Q: What chemical problem does a binder face on the Uma2 family endonuclease from Streptosporangiales?

A: The site mixes greasy side chains with charged ones. Covering nonpolar surface is generally favorable, but taking water away from a charge is costly unless a partner replaces it.

Q: The target sequence is: MAMRLAFALLPLLEENGWESFTGNVDICIEGPRDTVVPDYCLLPLNAPLWGDREILSSALIMVAEVVSPGSQEMDRVTKPRLYAGCRIPVMLLIDPVASPAAVTVFSDPEDGEYRTTTRTEAGKPLRLPSPVDFDLDTSIFL

The starting design, a helical minibinder, is: SRLEELERRLLHLQRMLARLEQLKGMFEEDYRQTSSGADKAFFASAIDQIEGRMARLIRKIAETKAQIEAVRQ

Predicted starting complex, target first:
């Protein structure tokens, strides 16, 4: 799932001078000093990195999470609240466990919550809002 | 400055190439692992598209390196 997203978003890296990681990168949450490893993240090329594997949450443009059977509440509820608290502008939730499979965009973080949520069945087009500004074909997750 | 902008562009292009190489390798592994004809078709198409982007990127890297050398002279 995350690899298919990374492939679909390659044009953004070229157009904007951004880069992305698929897992294996720690996001350091500046307030509580907790860390989290998102399945995908998108950031400016010159964002500060501590070695190859640590990024401050304030640098992120977008994160994405893939729901797994063993972590549904974490992915569907806990992580969106965490990322909104970090003020990450866009979060994408890829939910293949839902019936039917669904993709949700969260945006407009305010007061520890995303104010805007758009959910669609996988296979339909989905707009990733500003600052990403991209039309995503969610059929890649089927 | 012109030189600083070219150097940032070169770094971005090189990082993009490294990500494409990594992504291509992951799709090649998935292609070998799957028994689904639909998945094989998707992975083969993705690999072909990634290879085309890599070829274009290699050319852009070479061009950017040449521009940097010209500015330094």
């Amino acid at each position: 799932m995350a690899m298919r997203l990374a492939f679909a978003l390659l044009p953004l890296l070229e157009e904007n001078g951004w880069e992305s990681f698929t897992g294996n990168v720690d996001i350091c949450i500046e307030g509580p000093r907790d860390t989290v490893v998102p399945d995908y993240c998108l950031l400016p090329l010159n964002a500060p990195l501590w070695g190859d594997r640590e990024i401050l949450s304030s640098a992120l443009i977008m994160v994405a999470e893939v729901v797994s059977p063993g972590s549904q509440e974490m992915d569907r509820v806990t992580k969106p609240r965490l990322y909104a608290g970090c003020r990450i502008p866009v979060m994408l939730l890829i939910d293949p466990v839902a019936s039917p499979a669904a993709v949700t965009v969260f945006s407009d973080p305010e007061d520890g919550e995303y104010r805007t949520t758009t959910r669609t069945e996988a296979g339909k087009p989905l707009r990733l809002p500003s600052p990403v500004d991209f039309d995503l074909d969610t059929s890649i997750f089927l | 400055s012109r030189l600083e902008e070219l150097e940032r562009r070169l770094l971005h292009l090189q990082r993009m190439l490294a990500r494409l190489e990594q992504l291509k390798g992951m799709f090649e592994e998935d292609y070998r692992q799957t028994s689904s004809g639909a998945d094989k078709a998707f992975f083969a198409s993705a690999i072909d598209q990634i290879e085309g982007r890599m070829a274009r990127l290699i050319r852009k890297i070479a061009e950017t390196k040449a521009q940097i050398e010209a500015v330094r002279q």

What kind of evidence is there for its variants?

A: The complexes are computer models, and every binding outcome is predicted from them rather than measured. Each variant is compared with the working design, the best one so far.

Q: What does M26L do in the binder's first helix?

A: Met26 has no contacts to go by, because the starting design has no reliable placement on the target. The variant is neither a better nor a poorer predicted binder. Its placement is also uncertain, and methionine stays.

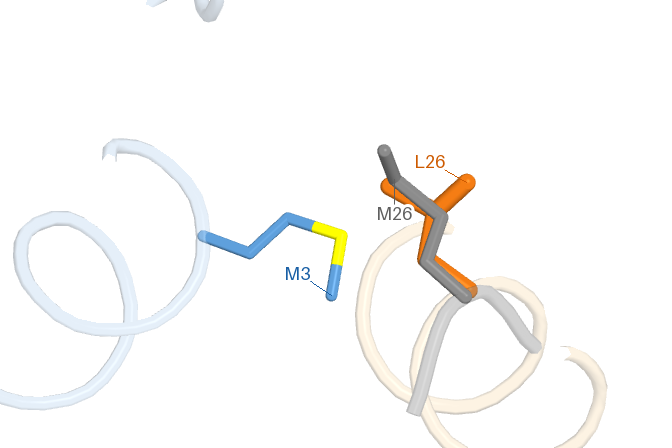
M26L near target Met3, with the old side chain in gray, the new one in orange and the target residue in blue. These views use one predicted model apiece and draw its polar contacts as dashes; the discussion ignores those that don't recur across predictions.

Q: What about R19F, in the same helix?

A: Arg19 likewise has no dependable contacts. This variant is a much better predicted binder and becomes the working design. The complex now has a defined arrangement, with binder Phe19 against target Ala6, Leu10, Leu13 and Ser20. An aromatic ring probably suits this largely nonpolar patch, where arginine would have to bury a charge.

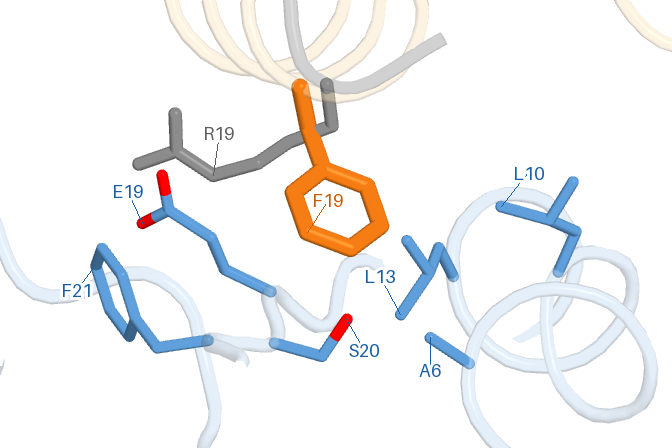
R19F with target Ala6, Leu10, Leu13, Glu19, Ser20 and Phe21.

Q: How do F42Y and Q49M fare together in the second helix?

A: Binder Phe42 rests against target Arg4, and binder Gln49 against target Phe7. The pair gives a poorer predicted binder and is dropped. Both new residues keep the same partners, so the contacts do not explain the decline, and neither substitution can be blamed alone.

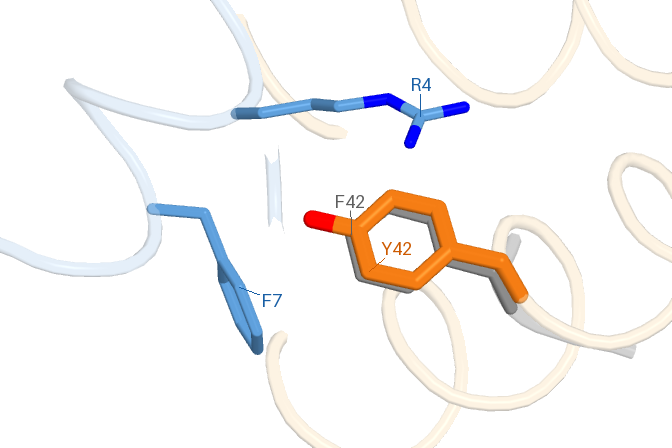
F42Y with target Arg4 and Phe7.

Q: And L23Y, back in the first helix?

A: Binder Leu23 sits among target Met3, Ala6, Phe7 and Leu10. With tyrosine, the design is a much poorer predicted binder, so leucine stays. The variant can no longer be placed reliably, which suggests that a larger ring with a polar hydroxyl does not fit this hydrophobic cluster.

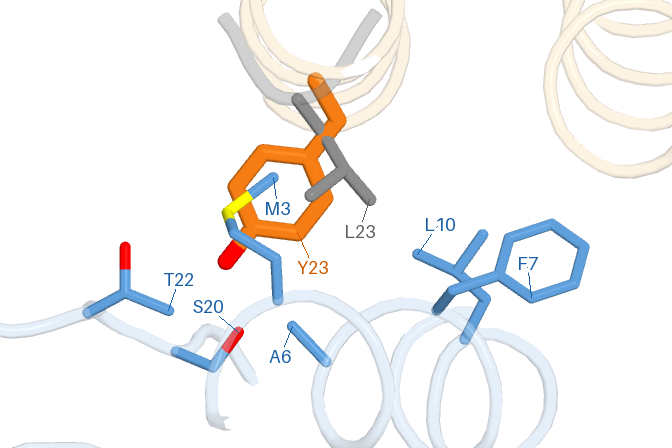
L23Y with target Met3, Ala6, Phe7, Leu10, Ser20 and Thr22.

Q: What happens with R53A?

A: Arg53, in the binder's second helix, lies against target Leu10. The result is a poorer predicted binder and is set aside. Alanine only grazes target Leu10 and Glu14. Binder His12 loses its hydrogen bonds to the backbone of target Leu13 and Trp18, and binder Arg15 leaves target Leu45. New contacts, including a salt bridge from binder Arg56 to target Glu14, apparently cannot make up for those losses and the shorter side chain.

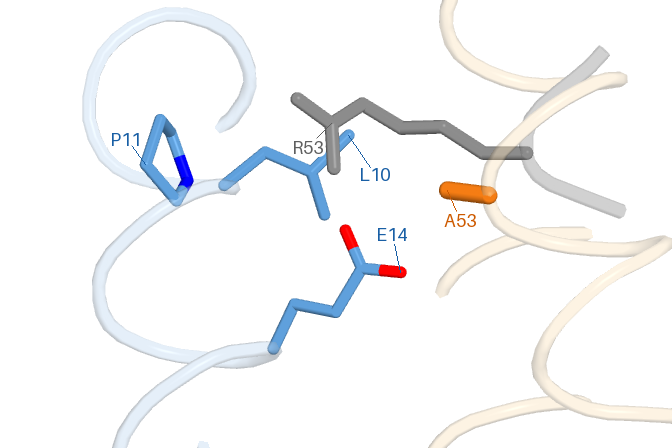
R53A with target Leu10, Pro11 and Glu14.

Q: What does I50V do, a turn away?

A: Binder Ile50 contacts target Phe7. Valine makes a poorer predicted binder and is not kept. It still reaches that ring, but with one carbon fewer it probably fills the space less well. Elsewhere, binder Phe19 gains target Thr22, while binder Leu23 loses target Ala6.

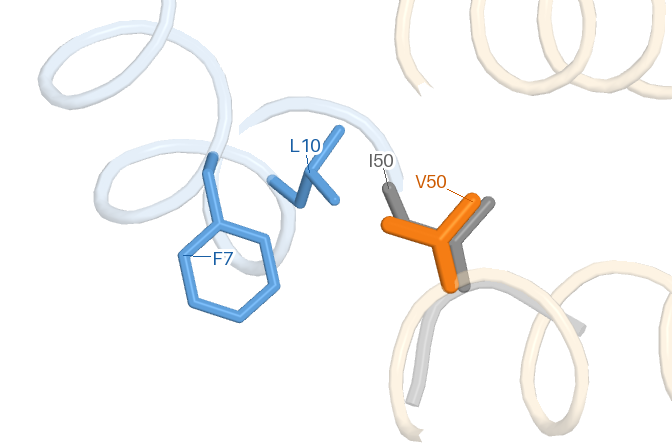
I50V with target Phe7 and Leu10.

Q: How does F42S compare?

A: The ring of binder Phe42 lies along target Arg4. The serine variant is a poorer predicted binder, so the ring stays. Serine makes no lasting contact, and the salt bridge from binder Asp39 to target Arg4 also disappears. The ring may help hold that arginine in position for pairing.

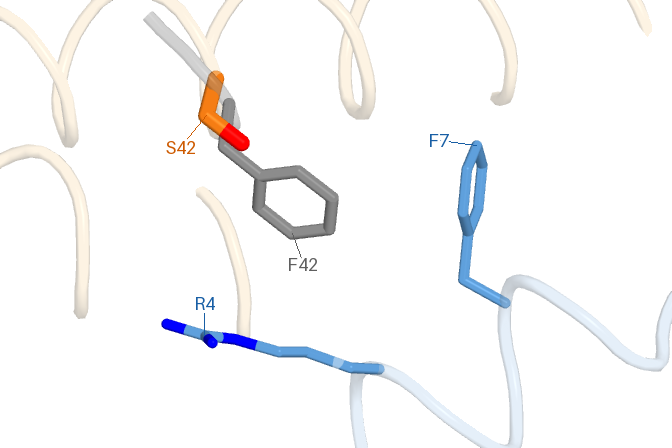
F42S with target Arg4 and Phe7.

Q: And D39E?

A: Asp39, in the binder's second helix, supplies that salt bridge to target Arg4. Glutamate yields a poorer predicted binder and is discarded. It only brushes the arginine, which now contacts binder Phe27, and binder Arg15 loses target Leu45. The charge is unchanged, so the extra carbon likely puts the carboxylate out of position.

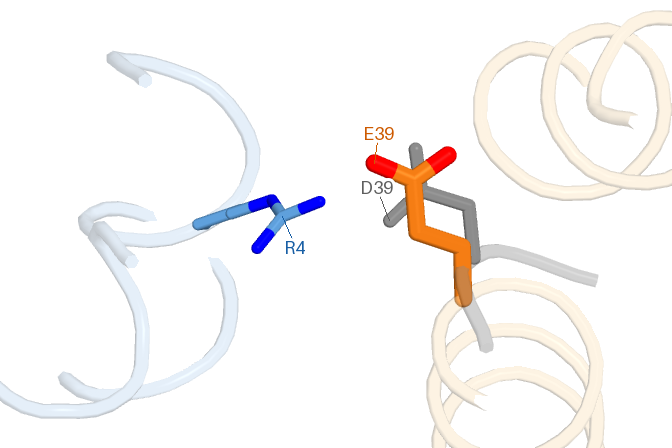
D39E with target Arg4.

Q: What about R15V, in the first helix?

A: Binder Arg15 forms a salt bridge with target Glu19 and leans on target Leu45 and Trp50. This is a poorer predicted binder, and arginine remains. Of those partners valine keeps only Leu45, and binder Phe19 loses target Ser20. The position seems to benefit from both reach and positive charge.

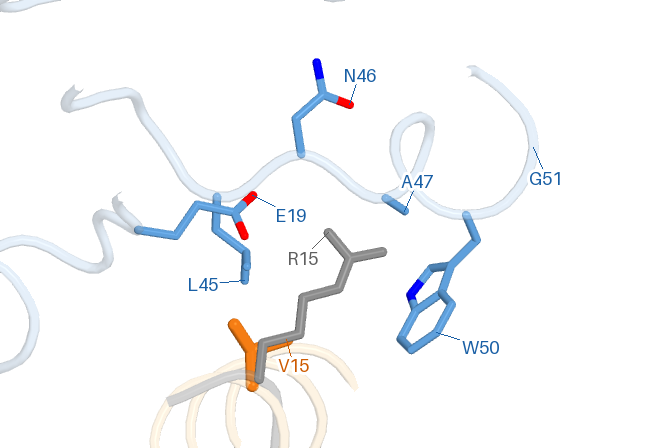
R15V with target Glu19, Leu45, Trp50 and neighboring residues.

Q: What comes of combining E21I and R53Y?

A: Glu21, in the binder's first helix, has no persistent target contact, while binder Arg53 touches target Leu10. Together the substitutions make a better predicted binder, and both enter the working design. Ile21 also stays off the target. Tyr53 keeps the leucine contact and hydrogen bonds to target Glu14, which binder His12 now touches too. The contacts point toward tyrosine, but the two contributions cannot be separated.

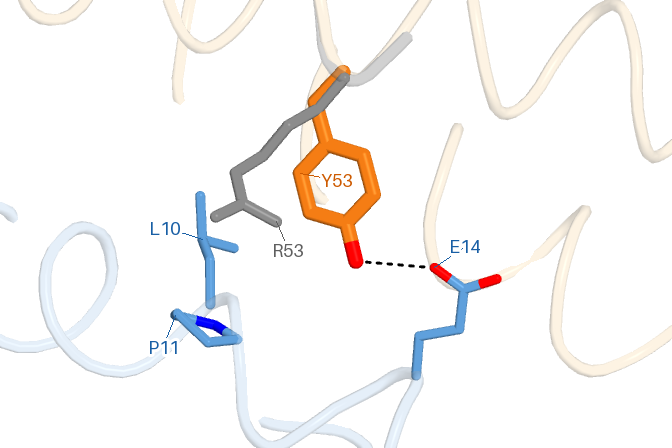
R53Y with target Leu10, Pro11 and Glu14.

Q: And R15N with Q49H?

A: Binder Arg15 pairs with target Glu19 and touches target Leu45, and binder Gln49 meets target Phe7. The variant is a poorer predicted binder, so neither is carried forward. His49 still meets the ring. Asn15 touches and hydrogen bonds to the glutamate but misses the leucine. Losing the salt bridge is a plausible cause, as with valine, though histidine may contribute.

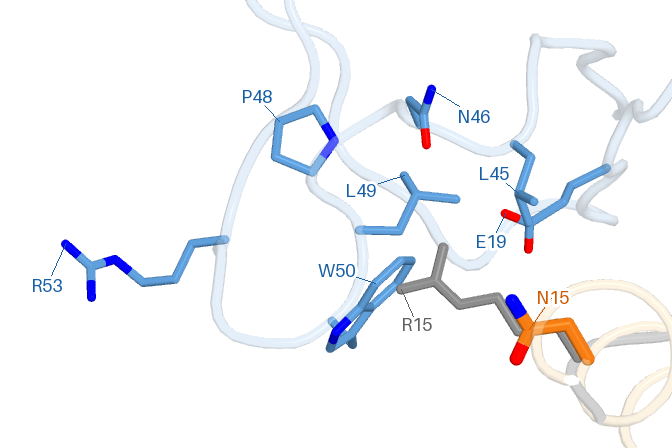
R15N with target Glu19, Leu45, Trp50 and neighboring residues.

Q: What does F43W do in the second helix?

A: Binder Phe43 makes only glancing contact with target Arg4. Tryptophan produces a much poorer predicted binder and is rejected. It settles against that arginine, but binder Asp39 and Phe42 both lose their hold on it, and binder Leu23 loses target Ala6. The bulkier ring seems to gain its contact by displacing more useful ones.

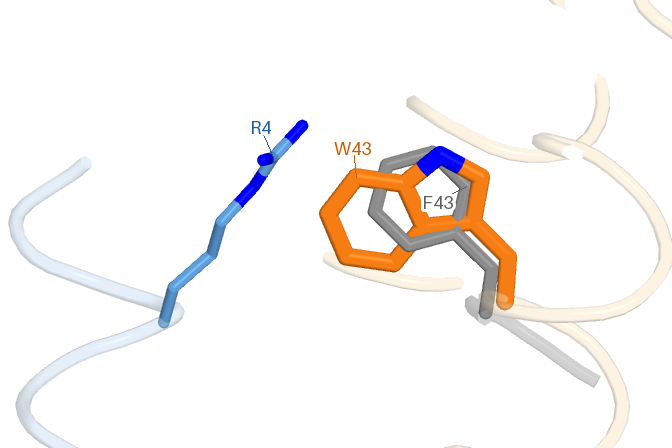
F43W with target Arg4.

Q: How does F42K fare?

A: Binder Phe42 still lies against target Arg4. The lysine variant is a much poorer predicted binder and is dropped. With no trustworthy placement, there are no new contacts to read. Removing the ring and setting a positive charge beside arginine could explain why the decline is larger than with serine.

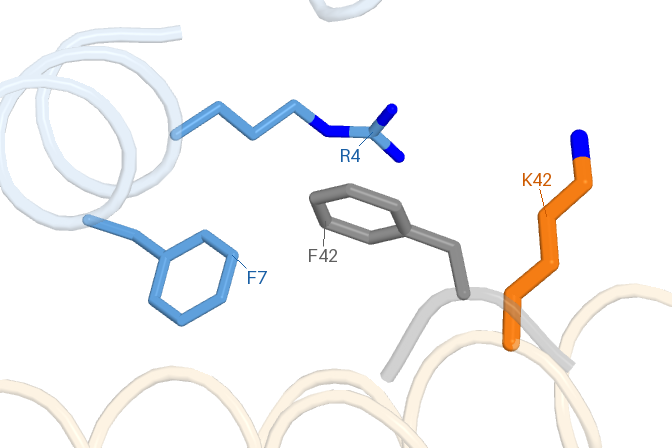
F42K laid onto the working design's pose, with target Arg4 and Phe7.

Q: What about M16L, in the first helix?

A: Binder Met16 touches target Leu13 and Glu14. Leucine gives a better predicted binder and joins the working design. Its partners are the same, so contacts alone do not explain the gain. Being less flexible than methionine, leucine may give up less freedom on binding.

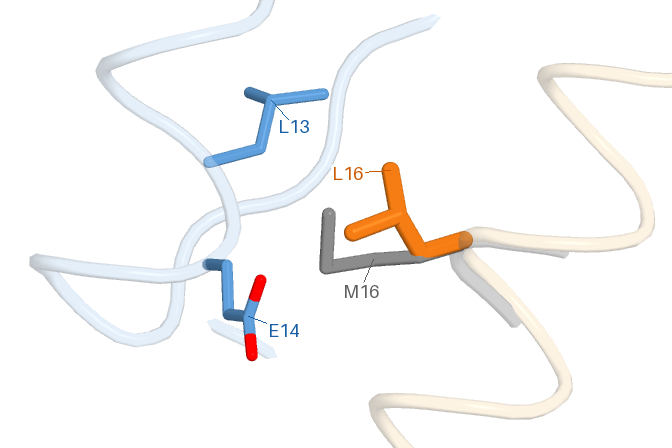
M16L with target Leu13 and Glu14.

Q: And R8Q, earlier in that helix?

A: Binder Arg8 rests on Leu45 in a target loop. The variant is a comparable predicted binder, and the working design keeps arginine. Glutamine hydrogen bonds to target Asn46 instead, apparently exchanging one contact for another of similar worth.

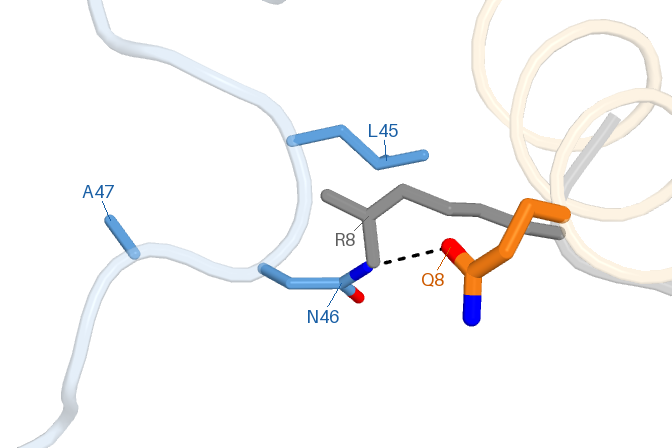
R8Q with target Leu45, Asn46 and Ala47.

Q: What happens with L57A, in the second helix?

A: Binder Leu57 scarcely reaches target Glu14. With alanine the design is a better predicted binder, and the substitution is kept. Ala57 has no stable target contact, but its neighbors rearrange around that glutamate. Binder Arg56 forms a salt bridge to it, binder Tyr53 trades its hydrogen bond for packing, and binder His12 and Leu16 lose touch with it. The smaller side chain may make room for this arrangement.

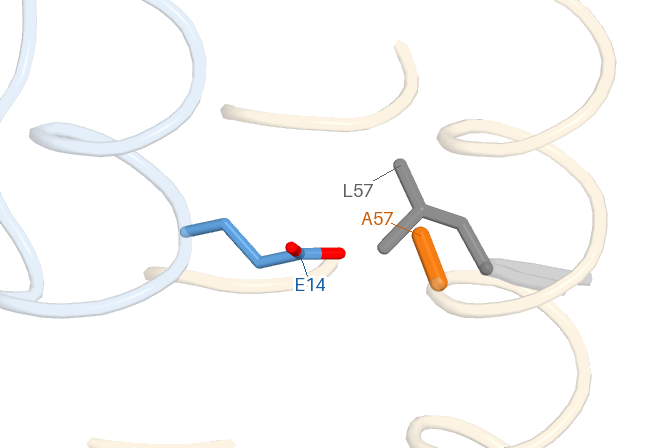
L57A with target Glu14.

Q: What does Y53A do in this setting?

A: Binder Tyr53 covers target Leu10 and Glu14. Alanine leaves a poorer predicted binder, so tyrosine stays. Only a faint contact with the glutamate survives. As with R53A, the likely cost is a side chain too short to cover the target's leucine.

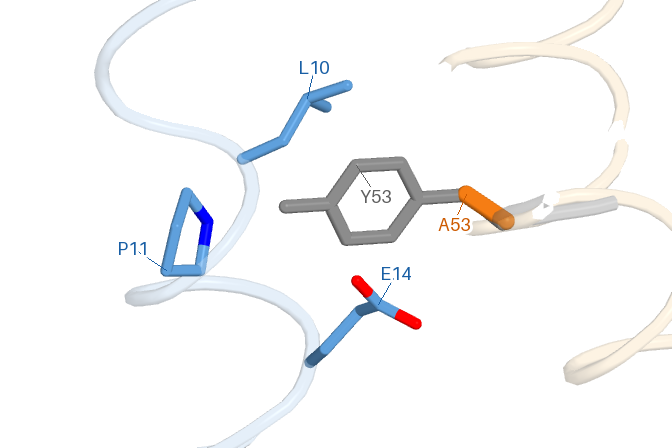
Y53A with target Leu10, Pro11 and Glu14.

Q: Which design comes out best overall?

A: The one carrying M16L, R19F, E21I, R53Y and L57A. It is a much better predicted binder than the start, and its interface is modelled with confidence.

Its sequence is: SRLEELERRLLHLQRLLAFLIQLKGMFEEDYRQTSSGADKAFFASAIDQIEGYMARAIRKIAETKAQIEAVRQ

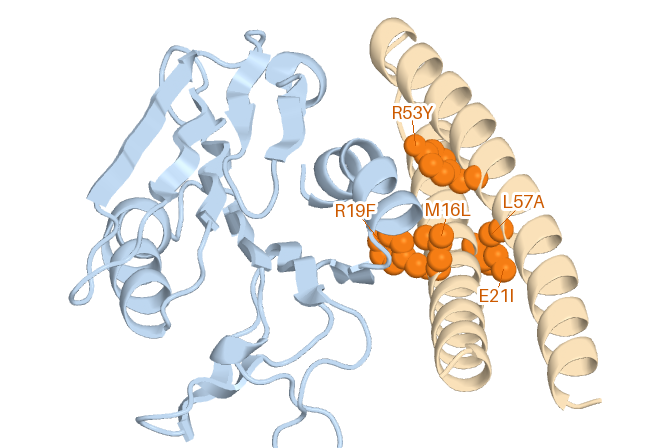
The whole final complex, with the target in pale blue, the binder in pale orange and the side chains that differ from the start as orange spheres.

Q: So what does this target want from a binder?

A: The predictions favor a closely fitted hydrophobic face over target Met3, Ala6, Phe7, Leu10 and Leu13. On the binder, that means phenylalanine at 19, leucines at 16 and 23, isoleucine at 50 and a large side chain such as tyrosine at 53.

Around that face, they favor partners for the target's charges. Binder Asp39, supported by Phe42, pairs with target Arg4, and binder Arg15 pairs with target Glu19. Binder Arg56 meets target Glu14, with a small residue preferred at binder position 57.

They disfavor arginine at binder position 19, added bulk from tyrosine at 23 or tryptophan at 43, and serine or especially lysine at 42. They also argue against shortening the side chains at 15 or 50, cutting 53 back to alanine, or lengthening the acid at 39.